# Fitting a nanobody to a Cupriavidus DUF2188 protein

The surface this nanobody covers is one face of a helix and the strands beside it, on a DUF2188 domain-containing protein from an unclassified Cupriavidus.

Target sequence: MTCKANVHVIPHGKGWDVRQDGAAGARFHYDTMEDAIKAGTALAEREKVELMVHGMNGQLRFSSNMKH

Starting nanobody: QVKLQESGGGLVQPGESLTLSCAVSVRIFSSSILGWYRQAPGKQREMVASISPGGFLLYLDSVKGRFTVSRDNTKNTVKLQMNSLKPEDTAIYYCNAAVEEGGKLQFYWGQGTQVTVSS

Structure prediction before any mutation:
Amino acid sequence: MTCKANVHVIPHGKGWDVRQDGAAGARFHYDTMEDAIKAGTALAEREKVELMVHGMNGQLRFSSNMKH
Amino acid sequence: QVKLQESGGGLVQPGESLTLSCAVSVRIFSSSILGWYRQAPGKQREMVASISPGGFLLYLDSVKGRFTVSRDNTKNTVKLQMNSLKPEDTAIYYCNAAVEEGGKLQFYWGQGTQVTVSS
């Protein structure tokens, strides 16, 4: 449901933001995508929401959204 | 000492399935984010799938719905079920463990197993 505060890893500047739906800005910022993914995973797992990871062109690269 | 050992690779036809397995040292298994990466000739290595200690799953978009990662805590193994294989899935597949040690993220790698999907 769109009411959940899902987590997004998005390129920003020279690094990567971890953002959450409904928040005004990034929760965290990291120099590498791998660090942002790790932090985003921990946040999404703890809050029981989904994680979406976006590439440099904005295209979805990784996601936790399972339909089974 | 830490060891990751992959198995299950091979040559298959498009549309067929394979299951990869990786035995992971007991010292790090339960605390690691476990996963699979792949590297095709002439390309950079890319993450395919990962599973956290708590079971949180993350997939490369192009394999979502076709590949399934799982962990077996009784056998200290991580598996990758690969269905509907395509020639573009041809690569060496590496088992990976990421664990926080001393406040730093440490990565451990297997030696890789070849998956070839005929064109």

Numbering runs sequentially along each chain, following no antibody scheme. At the start, binder CDR1 and CDR3 touch the target helix at Lys38, while CDR2 spans helix and strands. Nothing here has been made or tested: structures and binding outcomes alike are computed. Each candidate is built from, and compared with, the best so far, called the working design.

## F56T

Q: Hypothetically, would F56T make binding worse or better?

A: Far worse, by prediction. In CDR2, Phe56 bridges the target's helix (Thr41, Ala44, Glu45) and strands (Leu51, Ser64). Threonine is probably too short to do this, and no reliable binding arrangement emerges.

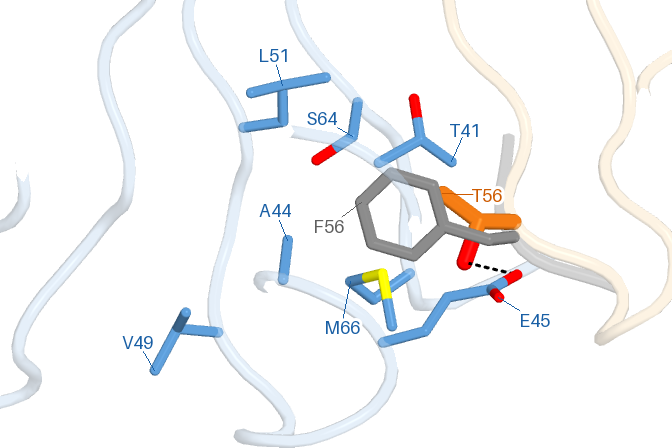
F56T, with the old side chain gray, the new one orange, and target residues including Thr41, Ala44 and Leu51 blue. Dashes in these pictures mark polar contacts in a single prediction; the text goes by what most predictions agree on, which may be fewer bonds.

## I33L

Q: Does I33L make this a better binder?

A: Yes, it is predicted to. Both side chains rest against target Lys38 from CDR1. Elsewhere, binder Leu105 gains contact with target Asp35, while binder Asp61 stops packing against target Arg61. Leucine's branching may suit the helix better, though the contacts hardly settle it. Leu33 enters the working design.

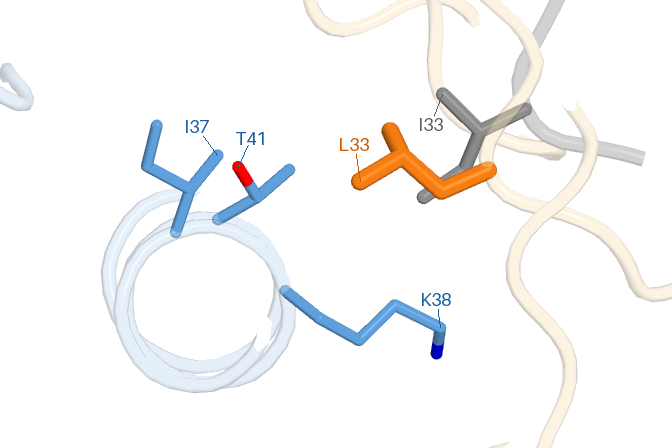
I33L beside target Ile37, Lys38 and Thr41.

## L58G

Q: What happens to binding when the nanobody carries L58G?

A: It probably deteriorates sharply, as modelled. Leu58 in CDR2 lies across target Leu51, Val53, Phe62 and Ser63, a largely hydrophobic strand surface. Glycine has no side chain to cover it, and the complex becomes uncertain.

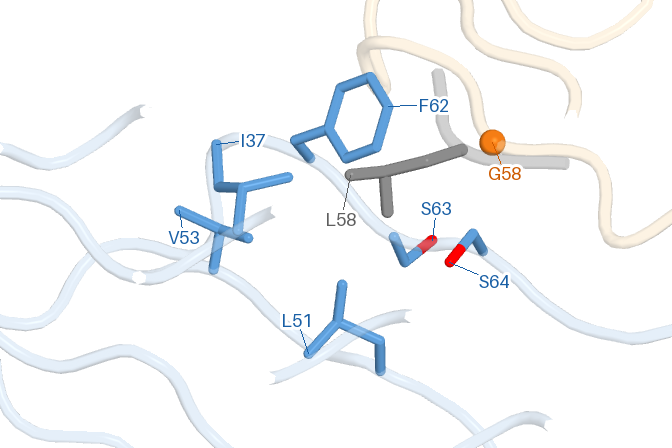
L58G beside target Leu51, Val53 and Phe62.

## G54P, F56I and V99T

Q: Would you estimate that G54P, F56I and V99T improve, impair or maintain binding?

A: They likely impair it badly, with no convincing complex predicted. Binder Gly54 offers target Glu45 a backbone hydrogen bond that proline cannot donate, and isoleucine lacks the broad ring of Phe56. Binder Val99 only grazes target Lys38. The blame cannot be apportioned.

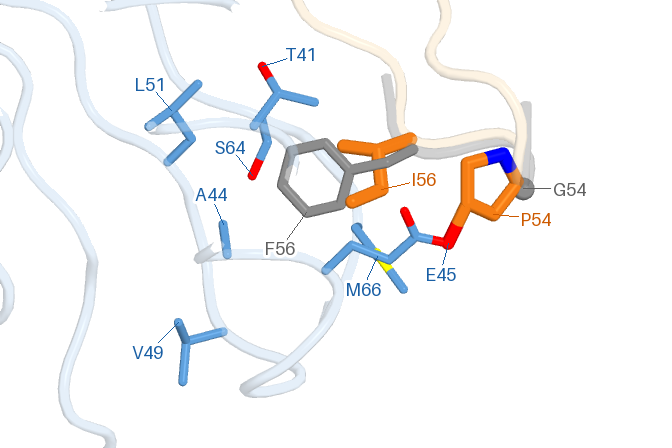
F56I and G54P near target Thr41, Glu45 and Leu51.

## L33D, F56M and L105P

Q: Would L33D, F56M and L105P, in principle, make binding worse or better?

A: Much worse, in the prediction, and the contacts do not explain it. Met56 keeps the ring's partners and adds target Met66, Asp33 forms a salt bridge with target Lys38, and Pro105 still meets target Asp35 and Lys38. Partly burying a charge or constraining CDR3 may carry hidden costs.

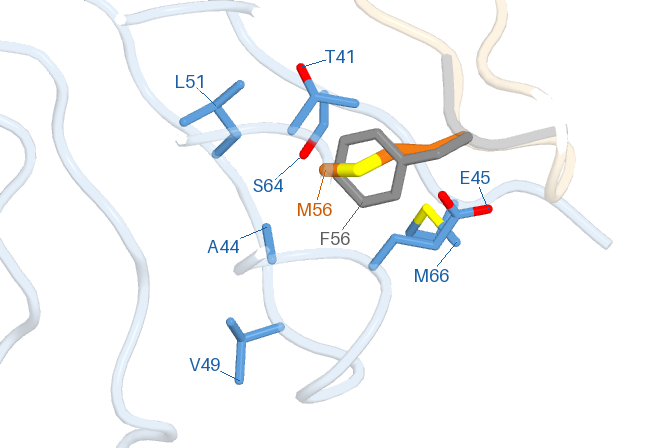
F56M among target Ala44, Leu51 and Met66.

## L57Q

Q: Does L57Q give us a better binder?

A: Yes, computed binding improves. Leu57 in CDR2 only brushes target Ser63 through Asn65. Gln57 pairs backbone to backbone with Asn65 and adds further hydrogen bonding to it, while binder Leu58 reaches target Ile37. A polar residue seems to suit this polar edge, and Gln57 is kept.

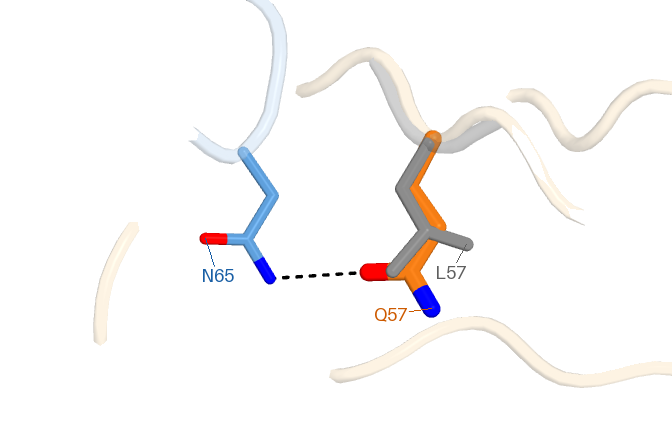
L57Q beside target Asn65.

## F56L, L58F and Y59F

Q: What happens to binding with F56L, L58F and Y59F?

A: It is expected to deteriorate severely, leaving no dependable fit. The changes shrink the binder's bridge at 56 and enlarge the residue over target Leu51 and Phe62, and either could spoil the packing. Binder Tyr59 bonds to target Ser63 through its backbone, which phenylalanine could in principle preserve.

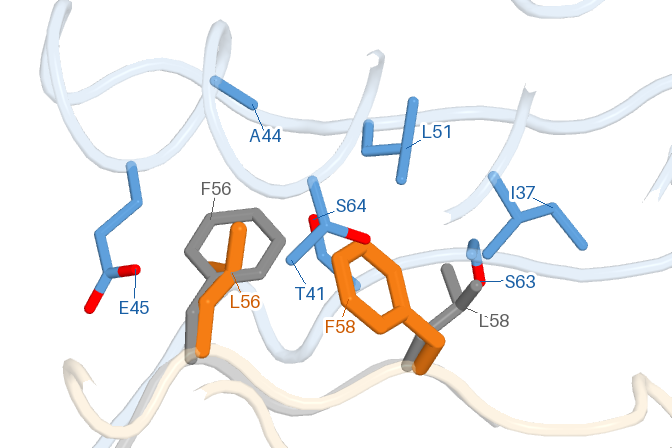
L58F and F56L laid onto the earlier pose, near target Ile37, Thr41 and Leu51.

## F56Y, A98L and F107S

Q: What is your estimate for F56Y, A98L and F107S: binding improved, impaired or maintained?

A: Likely improved, the prediction says. Tyr56 retains the ring's packing, adds target Met66, and hydrogen-bonds to target Ser64 and the backbone of Val49 and Leu51. Its hydroxyl apparently finds polar partners within a partly greasy site.

In CDR3, Leu98 keeps target Lys38 and reaches Glu34, which binder position 107 releases on becoming serine. Binder Leu33 also gains target Ile37, and binder Tyr59 gains target Asn65. No change can be credited alone, and all three join the working design.

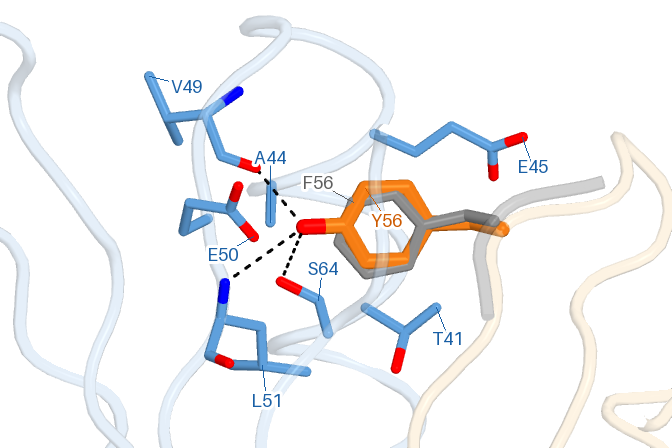
F56Y among target Val49, Leu51 and Ser64.

## S52K

Q: Hypothetically, would S52K leave binding worse or better?

A: Far worse, as computed. Ser52 in CDR2 hydrogen-bonds to target Glu45. Lysine offers a complementary charge, yet the nanobody cannot be placed reliably, suggesting too little room against the helix.

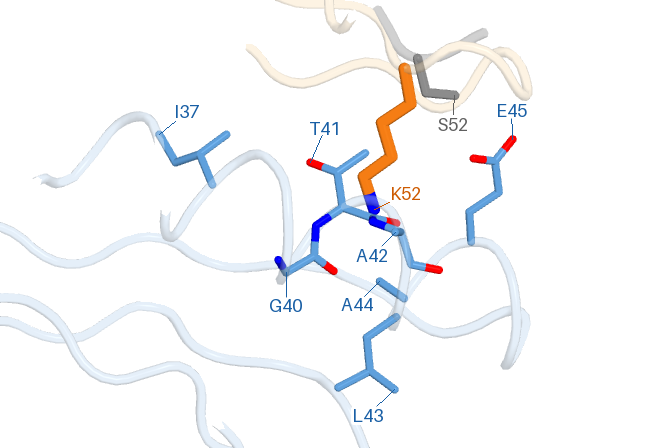
S52K laid onto the earlier pose, against target Thr41, Ala44 and Glu45.

## L58P, Y59V and V99Q

Q: Do L58P, Y59V and V99Q make a better binder?

A: No, a much worse one is predicted, with no trustworthy complex. Binder Leu58 covers the target strands, and Tyr59 pairs with target Ser63 and leans on Asn65. Proline could distort that stretch, and valine gives up the ring. The part played by Gln99, where valine skims target Lys38, is unknown.

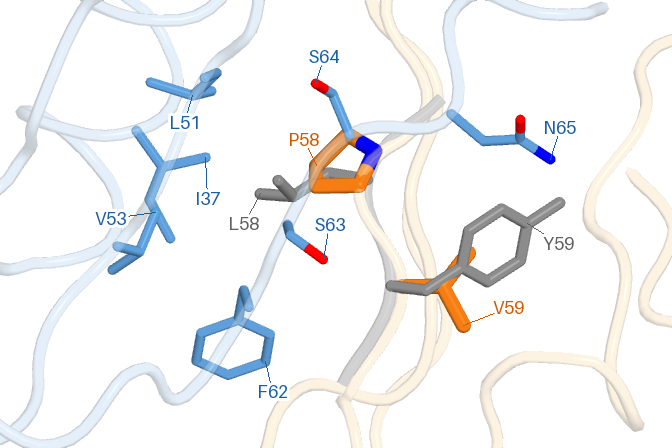
L58P and Y59V overlaid on the earlier pose, along target Phe62, Ser63 and Asn65.

## Y56K, L58W and L98M

Q: What becomes of binding with Y56K, L58W and L98M?

A: It probably deteriorates steeply, and the modelled arrangement is unreliable. Lysine brings charge into the site Tyr56 fills, tryptophan may crowd the target strands, and methionine replaces a leucine against target Glu34 and Lys38. Any of these could contribute.

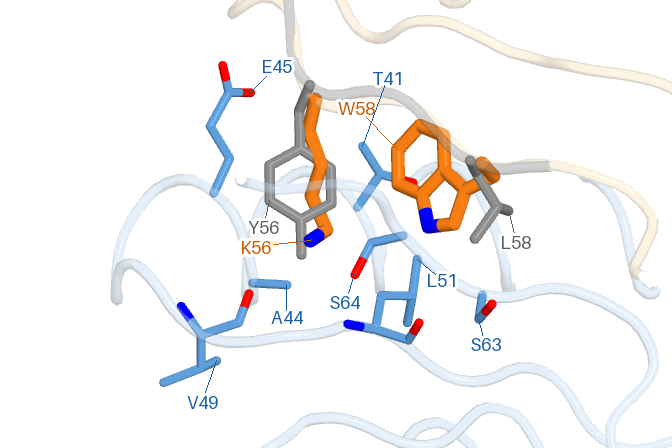
Y56K and L58W overlaid on the earlier pose, near target Glu45, Leu51 and Ser64.

## Y56S

Q: Would you expect Y56S to improve, impair or maintain binding?

A: It likely impairs predicted binding greatly. Serine keeps a hydroxyl but makes no lasting target contact, presumably lacking the ring's reach. The nanobody shifts, and its Leu33, Tyr59 and Lys64 lose their holds on target Ile37, Asn65 and the Ser64 backbone, respectively.

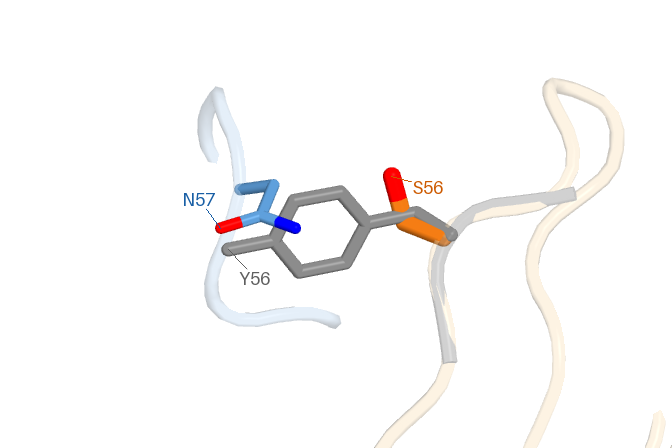
Y56S, with the old binder laid onto the new pose, near target Asn57.

## Y56D

Q: Suppose we make Y56D: would binding be worse or better?

A: Far worse, by prediction, with no credible placement. Aspartate cannot reproduce tyrosine's packing on target Ala44 and Leu51, and target Glu45 may repel it.

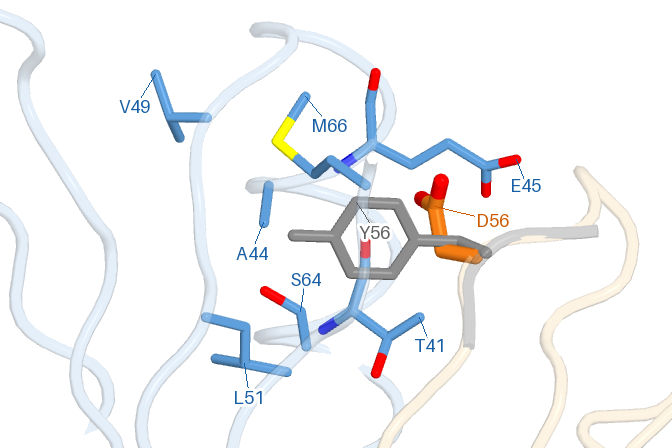
Y56D laid onto the earlier pose, near target Ala44, Glu45 and Leu51.

## S52D, V99L and L105I

Q: Do S52D, V99L and L105I yield a better binder?

A: No, the computed result is far worse, and the complex is poorly defined. Aspartate puts a like charge beside target Glu45, serine's hydrogen-bond partner. The CDR3 changes near target Asp35 and Lys38 look milder, but are not tested separately.

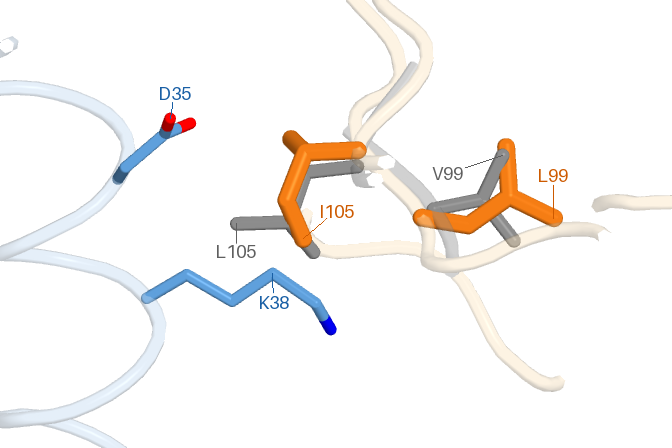
L105I and V99L overlaid on the earlier pose, near target Asp35 and Lys38.

## L58Y

Q: What happens to binding when the nanobody carries L58Y?

A: It is predicted to deteriorate heavily. Leu58 nestles against target Ile37, Leu51, Val53 and Phe62, whereas tyrosine yields no reliable fit. Since glycine also fares badly, the site seems to need an intermediate, nonpolar side chain.

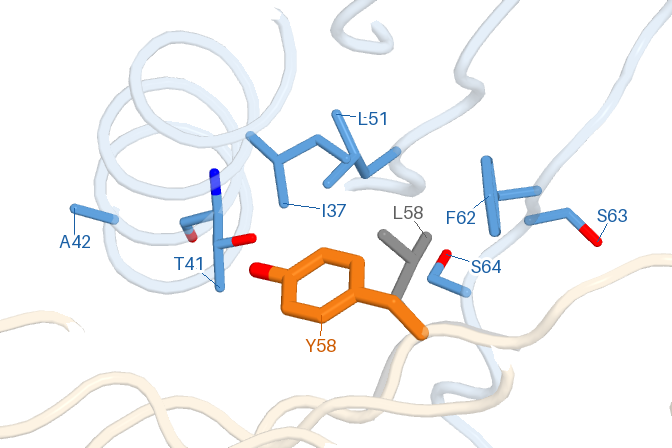
L58Y laid onto the earlier pose, near target Ile37, Leu51 and Phe62.

## S31I

Q: By your estimate, does S31I improve, impair or maintain binding?

A: It likely maintains it, with about the same predicted result. Ser31 in CDR1 scarcely reaches target Lys38, and isoleucine makes no persistent contact, so there seems little to gain or lose. The working design keeps serine.

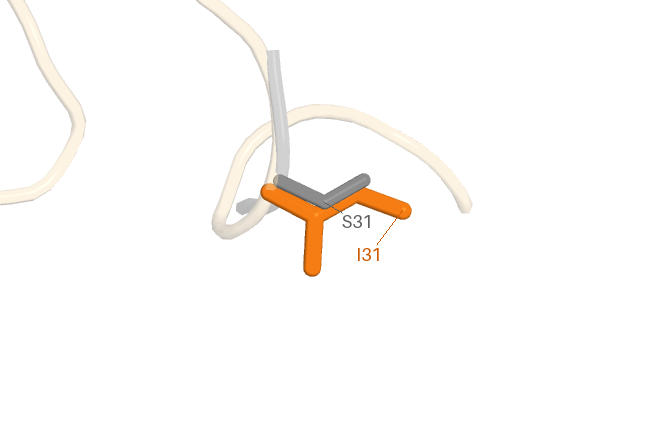
S31I, with no target residue close enough to draw.

## S52N

Q: Hypothetically, would S52N make binding worse or better?

A: Much worse, as modelled. Asparagine could in principle hydrogen-bond to target Glu45 as serine does, yet no convincing complex results. Taken with lysine and aspartate, this suggests that even modest extra bulk fits poorly here.

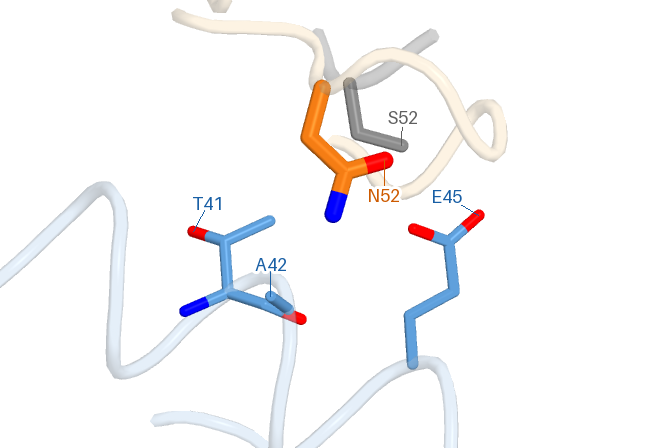
S52N laid onto the earlier pose, beside target Thr41, Ala42 and Glu45.

## G54N, Y56W and L105H

Q: Do G54N, Y56W and L105H make this a better binder?

A: No, a far worse one is expected. Asn54 settles against target Glu45, and His105 hydrogen-bonds to target Asp35 but leaves Lys38. Trp56 still meets the helix, yet loses target Leu51, Met66 and tyrosine's hydrogen bonds. The larger ring may seat poorly, though the other changes could share the blame.

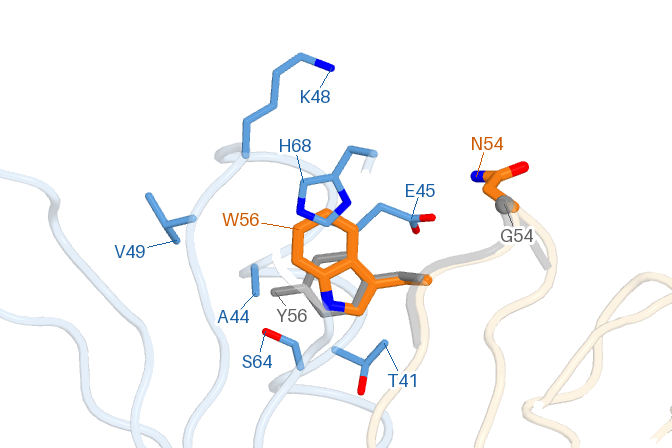
Y56W and G54N near target Glu45, Val49 and Ser64.

## What this target wants

The best design carries I33L, L57Q, F56Y, A98L and F107S, and is predicted to bind far better than the start, with a confidently modelled interface.

Final sequence: QVKLQESGGGLVQPGESLTLSCAVSVRIFSSSLLGWYRQAPGKQREMVASISPGGYQLYLDSVKGRFTVSRDNTKNTVKLQMNSLKPEDTAIYYCNALVEEGGKLQSYWGQGTQVTVSS

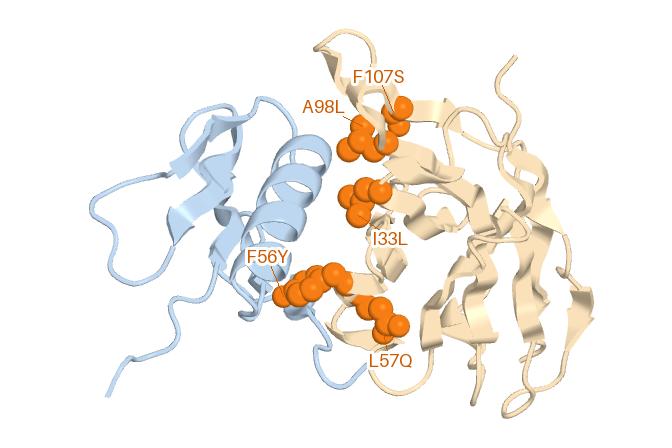
The final complex, with the target pale blue, the binder pale orange and side chains that differ from the start as orange spheres.

The predictions favor an interface carried by CDR2. They prefer tyrosine at binder position 56, with a ring to bridge helix and strands and a hydroxyl to reach the target backbone, although its gain comes alongside other changes. Position 58 suits leucine, sized for the hydrophobic strand surface, and position 52 suits a small serine facing target Glu45. Binder Gln57, Tyr59 and Asp61 pair through their backbones with target Asn65, Ser63 and Arg61. Along the helix, binder leucines at 33, 98 and 105 gather around target Lys38, whose long side chain offers nonpolar surface.

The predictions argue against enlarging binder residue 52, removing the ring at 56, and making 58 either tiny or aromatic. They give no support to adding a charge merely because the target has an opposite one nearby: on this surface, size and shape appear to come first.